Q: The target is a YlmC/YmxH family sporulation protein from Eubacteriales, possibly just one domain of it.

Target sequence: MVRSSELKQMEVVDVTDGKRLGMIKDLEIDLKQGKIISIVVPAPGNFFSLLLKEKVIVIPWDKIVTIGEDVILVNTEGMHISPR

Starting nanobody, numbered sequentially: QVKLQESGGGLVQPGGSLRLSCASSVPIDIFVLLGWYRQAPGKQRELVAGIVNPDNLLYADSVKGRFTISRDDAKNTVFLQMNSLTTEDTAVYYCNALRSRRGRAYQYWGQGTQVTVSS

Here is the predicted structure of the unmutated complex.
Amino acid sequence: MVRSSELKQMEVVDVTDGKRLGMIKDLEIDLKQGKIISIVVPAPGNFFSLLLKEKVIVIPWDKIVTIGEDVILVNTEGMHISPR
Amino acid sequence: QVKLQESGGGLVQPGGSLRLSCASSVPIDIFVLLGWYRQAPGKQRELVAGIVNPDNLLYADSVKGRFTISRDDAKNTVFLQMNSLTTEDTAVYYCNALRSRRGRAYQYWGQGTQVTVSS
């Protein structure tokens, strides 16, 4: 059993380019199905993103390669990533 | 201190083969990811092949069926067998190993080995 606070302490690494994406900020849940459908990670941002409004990258659950004890690996190859 | 050393690069004709090696100064079974990346001039670094512990293999679509990643734990070495090479495979190839500890990712990179495919 894993609590969301434990997931948020795991660093996410995109294996496509080896970049560290940071810690999970949030989860997207389909309330009708009771399923996690995405993880939310920080995106690089401008001044406003740091101070007023943070931009994030939403990574679908099926892009997760593995959830280890300490790290989450994702593969974004072929994924269109748009910060929002 | 983890150190990774690539070898096996060089000049080869299209259609030829090369085998890259990455020797680790530590046992390689401690890494969550063992991988080969490449970077061609003017392009972004990209994953070529990876082994996600214990047995999950990753390949870029452009190399599937031509490249094979493997490991020899007794020798602390990761290999990339590259067959049917084309000029599009010309790049510097980097070995990468990733270890996780206390929720953090620690990555180690080799210095790179040049692969040049040219007639």

A: All the structures and binding changes here are computed, not measured.

Q: The first trial is R101Y, in the binder's CDR3. Is this variant a poorer binder than the starting design?

A: No, it is predicted to be equivalent. Arginine and tyrosine both only graze target D70, so there seems little to gain or lose. The start remains the working design.

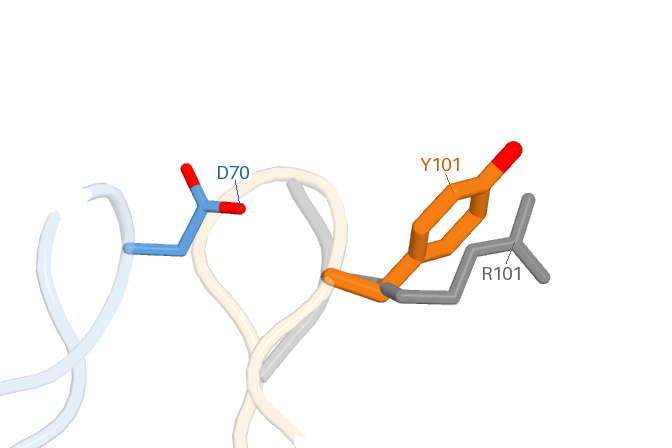
R101Y beside target D70, with the old side chain gray, the new one orange and target residues blue. These views use one predicted model apiece and draw its polar contacts as dashes; a bond that most other predictions lack is treated as absent in the text.

Q: Does L58S, in CDR2, weaken binding?

A: Yes, the predicted binding is far weaker. L58 rests against target V65, and with serine the binder has no reliable placement. A small polar side chain probably cannot cover that hydrophobic spot. L58 stays.

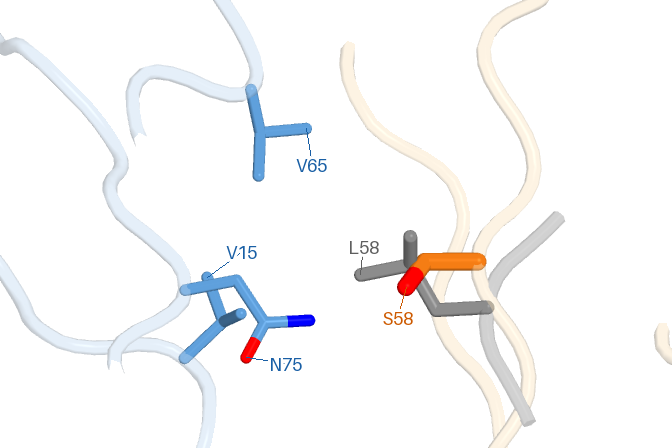
L58S with target V15, V65 and N75.

Q: If we swap in L98I, in CDR3, does the binder hold on any differently?

A: Yes, it is expected to lose hold. L98 lies against target V13, while the variant's position is uncertain. Isoleucine is just as hydrophobic but branches nearer the backbone, which may fit less well in this design. It is not kept.

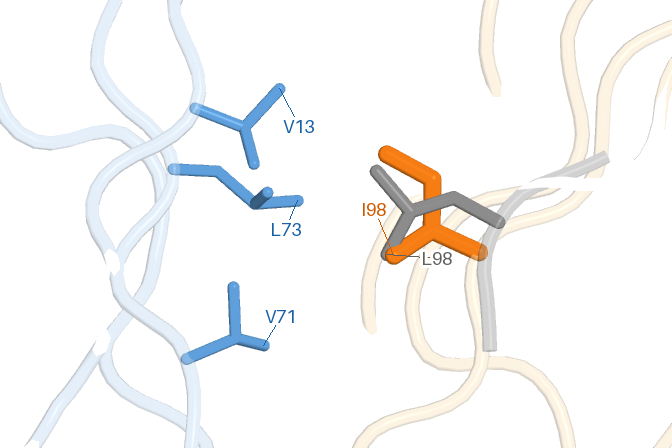
L98I with target V13, V71 and L73.

Q: Is the R102K variant, also in CDR3, a poorer binder?

A: No, it is modelled as equivalent. Either residue hydrogen-bonds to target D70 through its own backbone, so the side chain probably matters little. R102 stays.

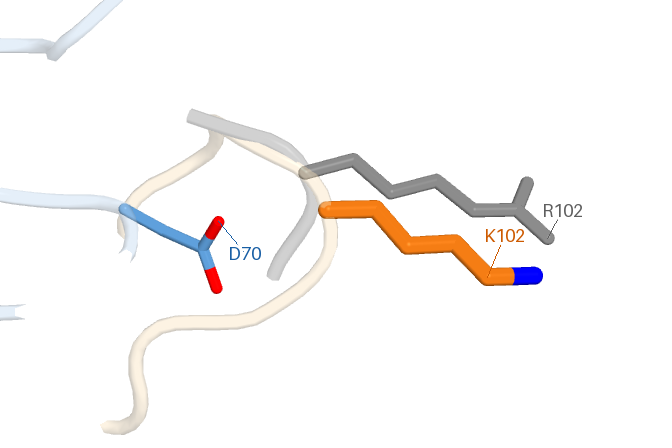
R102K beside target D70.

Q: Do P54E, L98I, R101K and R102G together make a weaker binder?

A: Yes, weaker in the prediction, and with no dependable binding arrangement. Beforehand, P54 in CDR2 has no lasting contact, L98 meets target V13, and R101 and R102 lie by target D70. L98I is unfavorable alone and could account for the drop, but the others are not cleared. None is kept.

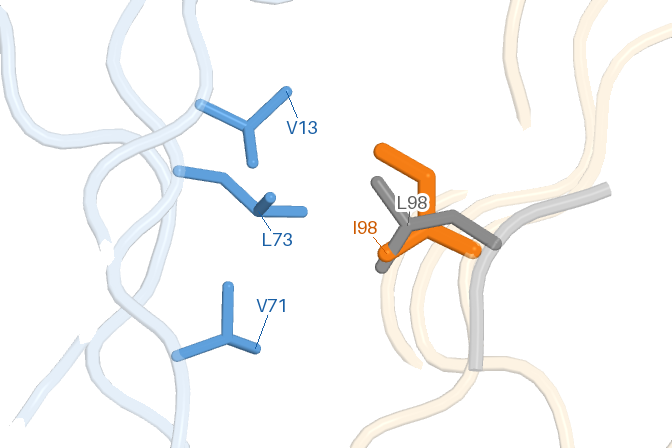
L98I, from the combined variant, with target V13, V71 and L73.

Q: With S100E in CDR3, does the hold change?

A: Yes, it is predicted to hold on better. Serine sits against target D70 and V71. Glutamate reaches along target G68, E69 and V71 and hydrogen-bonds to the backbone of E69, D70 and V71, while binder A105 also settles against V71.

A carboxylate is a good acceptor for a loop's backbone NH groups, and these bonds apparently outweigh the repulsion from nearby D70. S100E joins the working design.

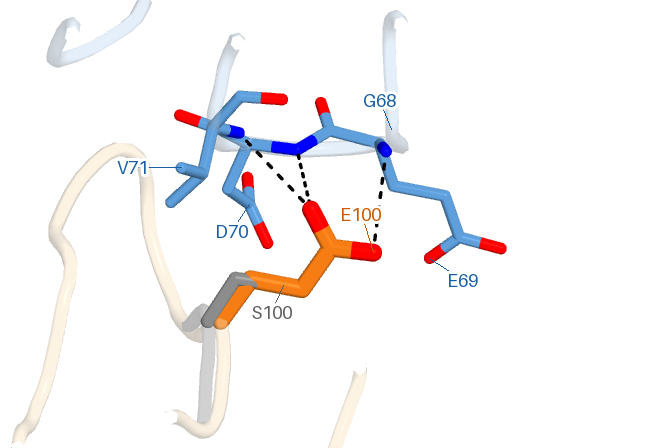
S100E with target G68, E69, D70 and V71.

Q: Is the R102G variant a poorer binder than this new working design?

A: No, the two are computed to be comparable. The backbone bond to target D70 fades to a light touch, and binder R104 loses its salt bridge with target E11. Neither seems essential. R102 is retained.

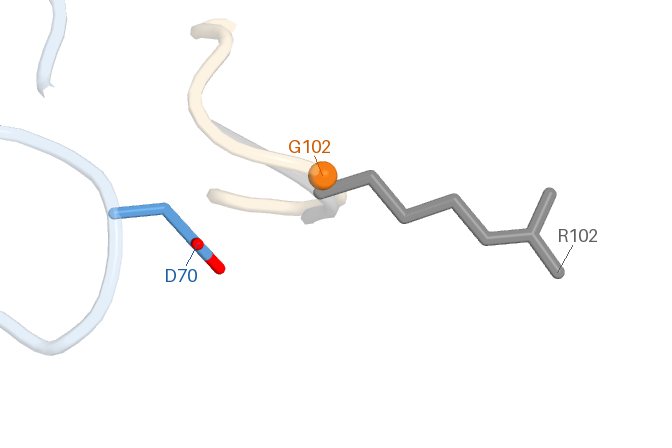
R102G beside target D70.

Q: Does R104Y, in CDR3, make binding weaker?

A: Not weaker, just equivalent, by prediction. Arginine pairs with target E11 but also sits near the positive target R20. Tyrosine only skims those residues and target M23, D70 and V71. Losing an attraction and a repulsion together may even out. R104 stays.

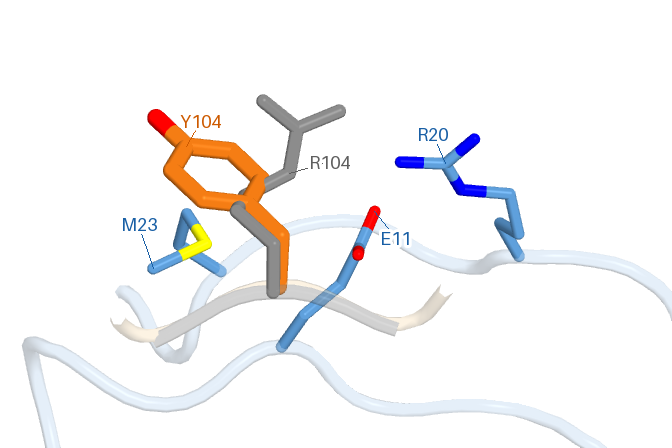
R104Y with target E11, R20 and M23.

Q: If we swap in L58Y, is the hold any different?

A: Yes, the expected hold is far poorer. Leucine's contact with target V65 gives way to a complex that cannot be modelled with confidence. Since both small serine and bulky tyrosine fare badly, this spot seems to need a medium-sized hydrophobic residue. L58 stays.

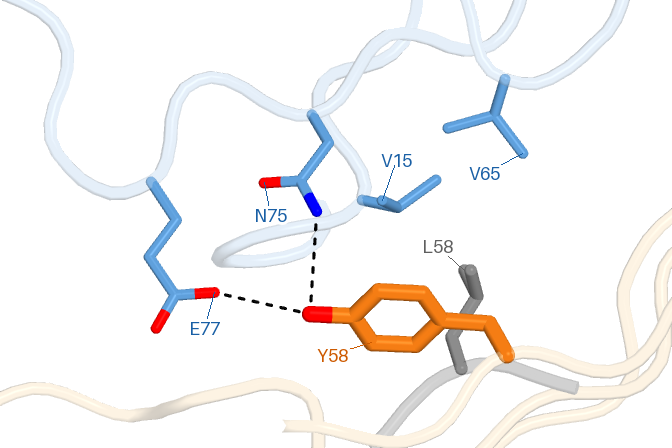
L58Y with target V15, V65, N75 and E77.

Q: Is the L98F variant a poorer binder?

A: Yes, far poorer in the model. L98 now nestles against target V13 and V71, and with phenylalanine no trustworthy arrangement emerges. A rigid ring may be too large for the space by those valines. The replacement is dropped.

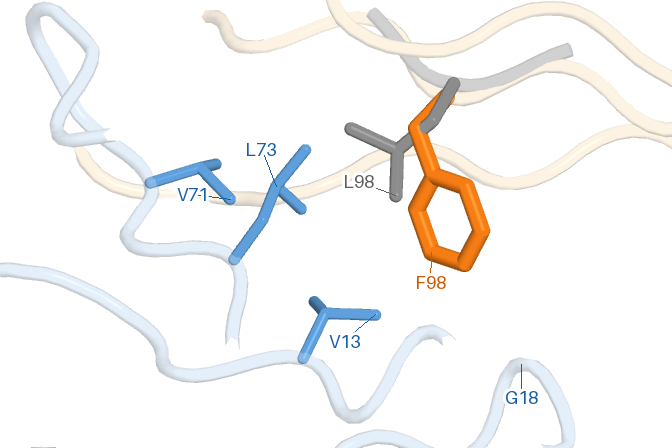
L98F with target V13, G18, V71 and L73.

Q: Does combining N56F, Y59N, E100R and R102G weaken the binder?

A: Yes, it is predicted to be far weaker, and its placement is unresolved. In the working design, the CDR2 residues N56 and Y59 only brush target V65 and E77, respectively, and R102G alone is neutral. E100R is the natural suspect, since arginine cannot accept the hydrogen bonds that glutamate does, but it is not tested separately. All are set aside.

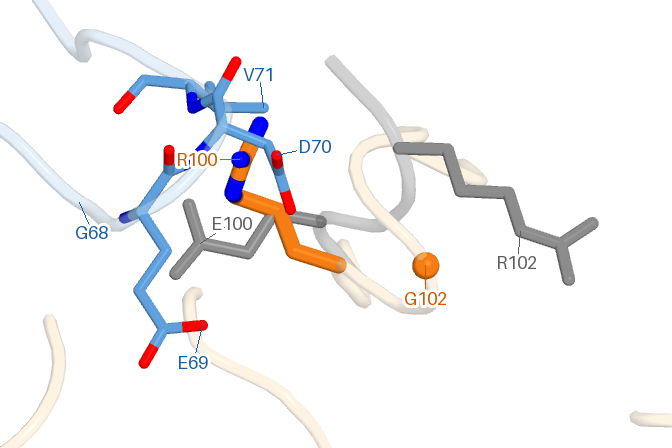
E100R and R102G, laid onto the earlier design's pose, with target G68, E69, D70 and V71.

Q: If we swap in R101Y now that E100 is present, does the hold change?

A: Not really; the prediction is much as before. Here R101 makes a backbone hydrogen bond to target D70, which tyrosine reduces to a glancing contact. That bond appears dispensable. R101 stays.

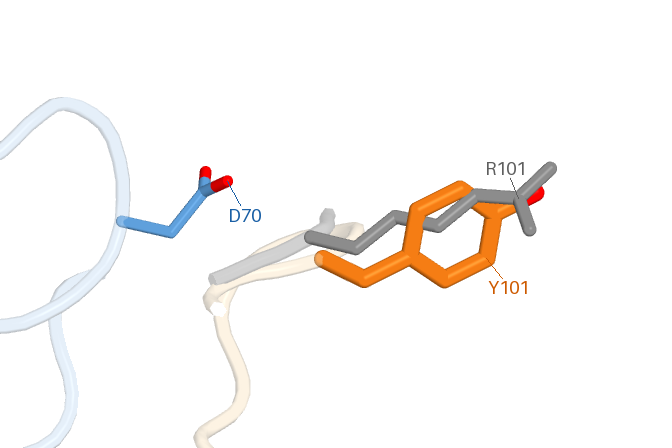
R101Y beside target D70.

Q: Is a variant with Y59D, R101T, G103N and R104Y a poorer binder?

A: Yes, it is computed to be far poorer, with no credible docking position. Beforehand, the backbones of R101 and G103 bond to target D70, R104 pairs with target E11, and Y59 grazes target E77. Y59D might bring a repelling charge near E77, or G103N might reshape the loop, but the cause cannot be separated out. Nothing carries forward.

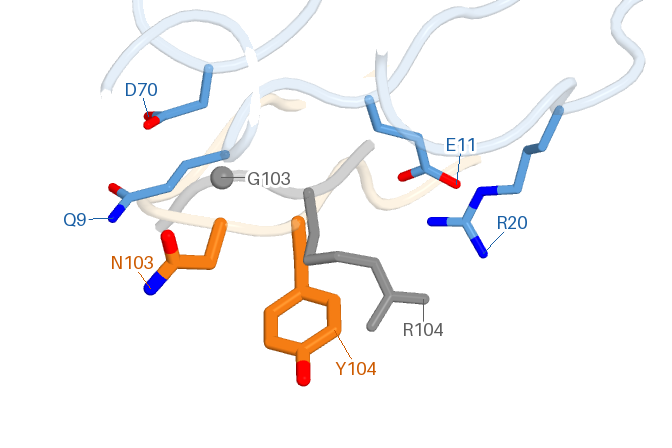
G103N and R104Y with target Q9, E11, R20 and D70.

Q: Does A105Y, in CDR3, make a weaker binder?

A: Yes, weaker in the prediction. Alanine tucks against target V71 while its backbone hydrogen-bonds to target E11 and R20. Tyrosine leans on target E11, V13 and R20 but gives up those bonds, and binder R104 moves away from E11 and R20. The ring probably keeps the loop from lying close. A105 stays.

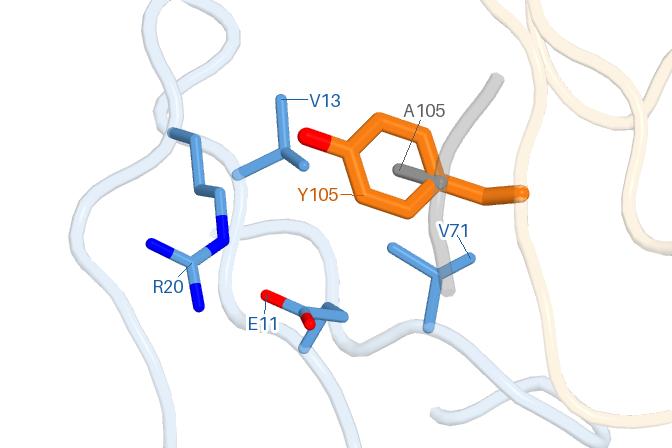
A105Y with target E11, V13, R20 and V71.

Q: With V32I in CDR1, does the binder hold on any differently?

A: Yes, the modelled hold improves. Valine meets target L73, and isoleucine keeps that contact while reaching target T66. Its extra carbon likely covers more of these strands without giving up valine's branched shape. V32I enters the working design.

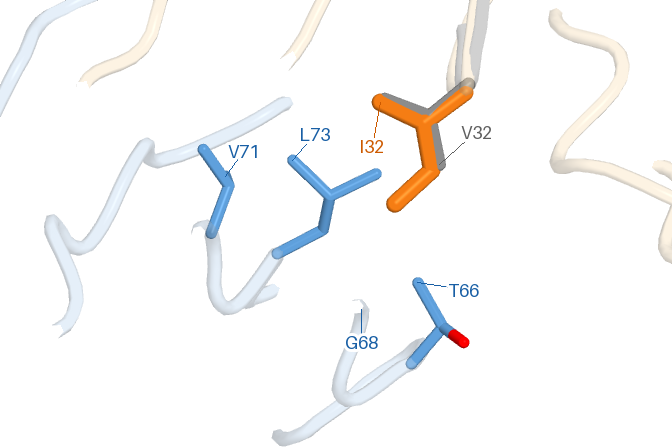
V32I with target T66, G68, V71 and L73.

Q: On this background, is the L98I variant a poorer binder?

A: No, here it is predicted to be equivalent. Leucine's close fit with target V13 and V71 becomes a light touch on V13 and L73. The earlier penalty is absent, perhaps because E100 and I32 now steady the interface, though the contacts do not establish that. L98 stays in the working design.

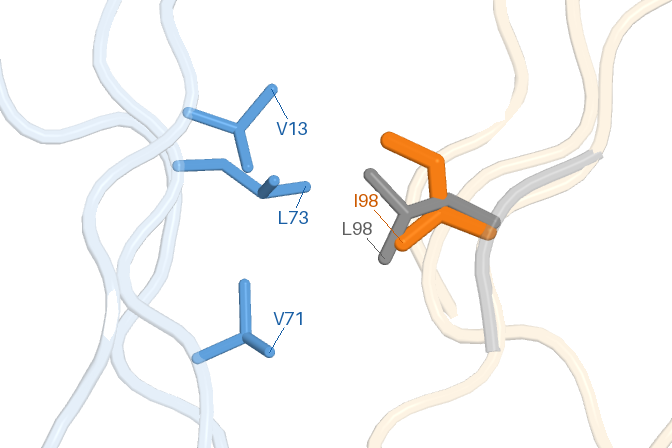
L98I with target V13, V71 and L73.

Q: Do L33M, L98I, G103K and Q107L together weaken binding?

A: Not weaker; the prediction is in fact stronger. In CDR1, M33 fits against target V15 and L73, which leucine only skims. In CDR3, L107 trades glutamine's hydrogen bond to the backbone of target G18 for nonpolar contact with target V13, G18 and R20. K103 keeps glycine's backbone bond to target D70, and I98 again touches V13 and L73 lightly. Elsewhere, binder W109 gains contact with G18, and binder V52 loses L73.

Broader hydrophobic coverage is a plausible explanation, but no single replacement can take the credit. All four are kept.

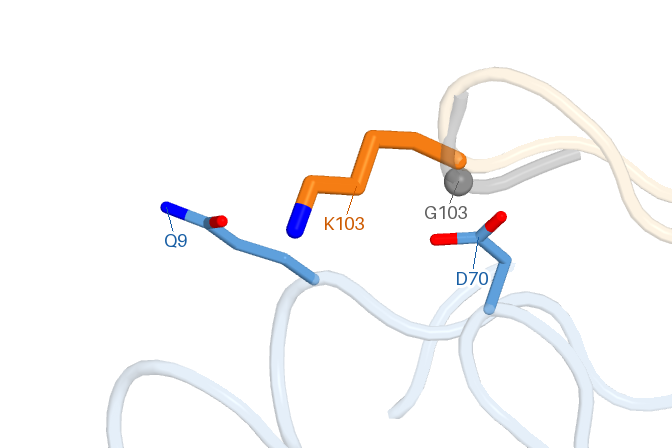
G103K with target Q9 and D70.

Q: Which design is best overall?

A: The one carrying V32I, L33M, L98I, S100E, G103K and Q107L. It is predicted to bind far better than the start, with moderate confidence in the modelled interface.

Final sequence: QVKLQESGGGLVQPGGSLRLSCASSVPIDIFIMLGWYRQAPGKQRELVAGIVNPDNLLYADSVKGRFTISRDDAKNTVFLQMNSLTTEDTAVYYCNAIRERRKRAYLYWGQGTQVTVSS

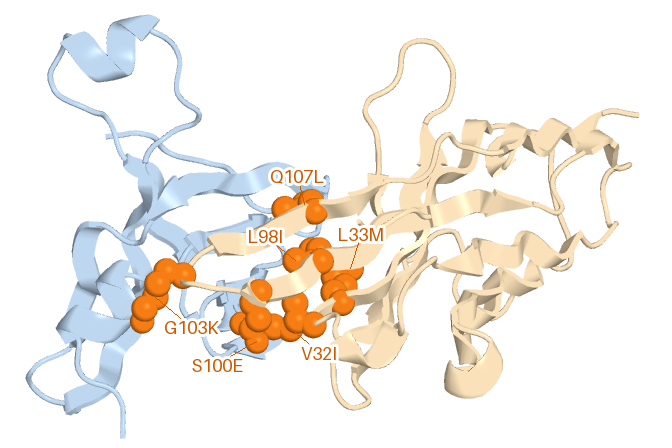
The final complex, with the target pale blue, the binder pale orange and side chains that differ from the start as orange spheres.

Q: What does this target want from a binder?

A: The predictions favor aliphatic side chains over the target's V13, V15, V65, T66, V71 and L73. That means leucine at binder position 58, isoleucine at 32, and leucine or, depending on the background, isoleucine at 98, with V52 alongside. M33 and L107 also fit, though their support comes only from a combined trial.

They also favor hydrogen bonds to the target's backbone. Binder E100 engages the loop around target E69 and D70, and a small A105 lets its own backbone reach target E11 and R20. Framework residues Y37, R45 and L47 bond to the backbone of target V15, D17 and T16, respectively, although no trial varies them.

Binder positions 101, 102 and 104 tolerate the single replacements tried, so their positive charges seem individually optional. The predictions argue against serine or tyrosine at 58, aromatic bulk at 98 or 105 and, less certainly, arginine at 100.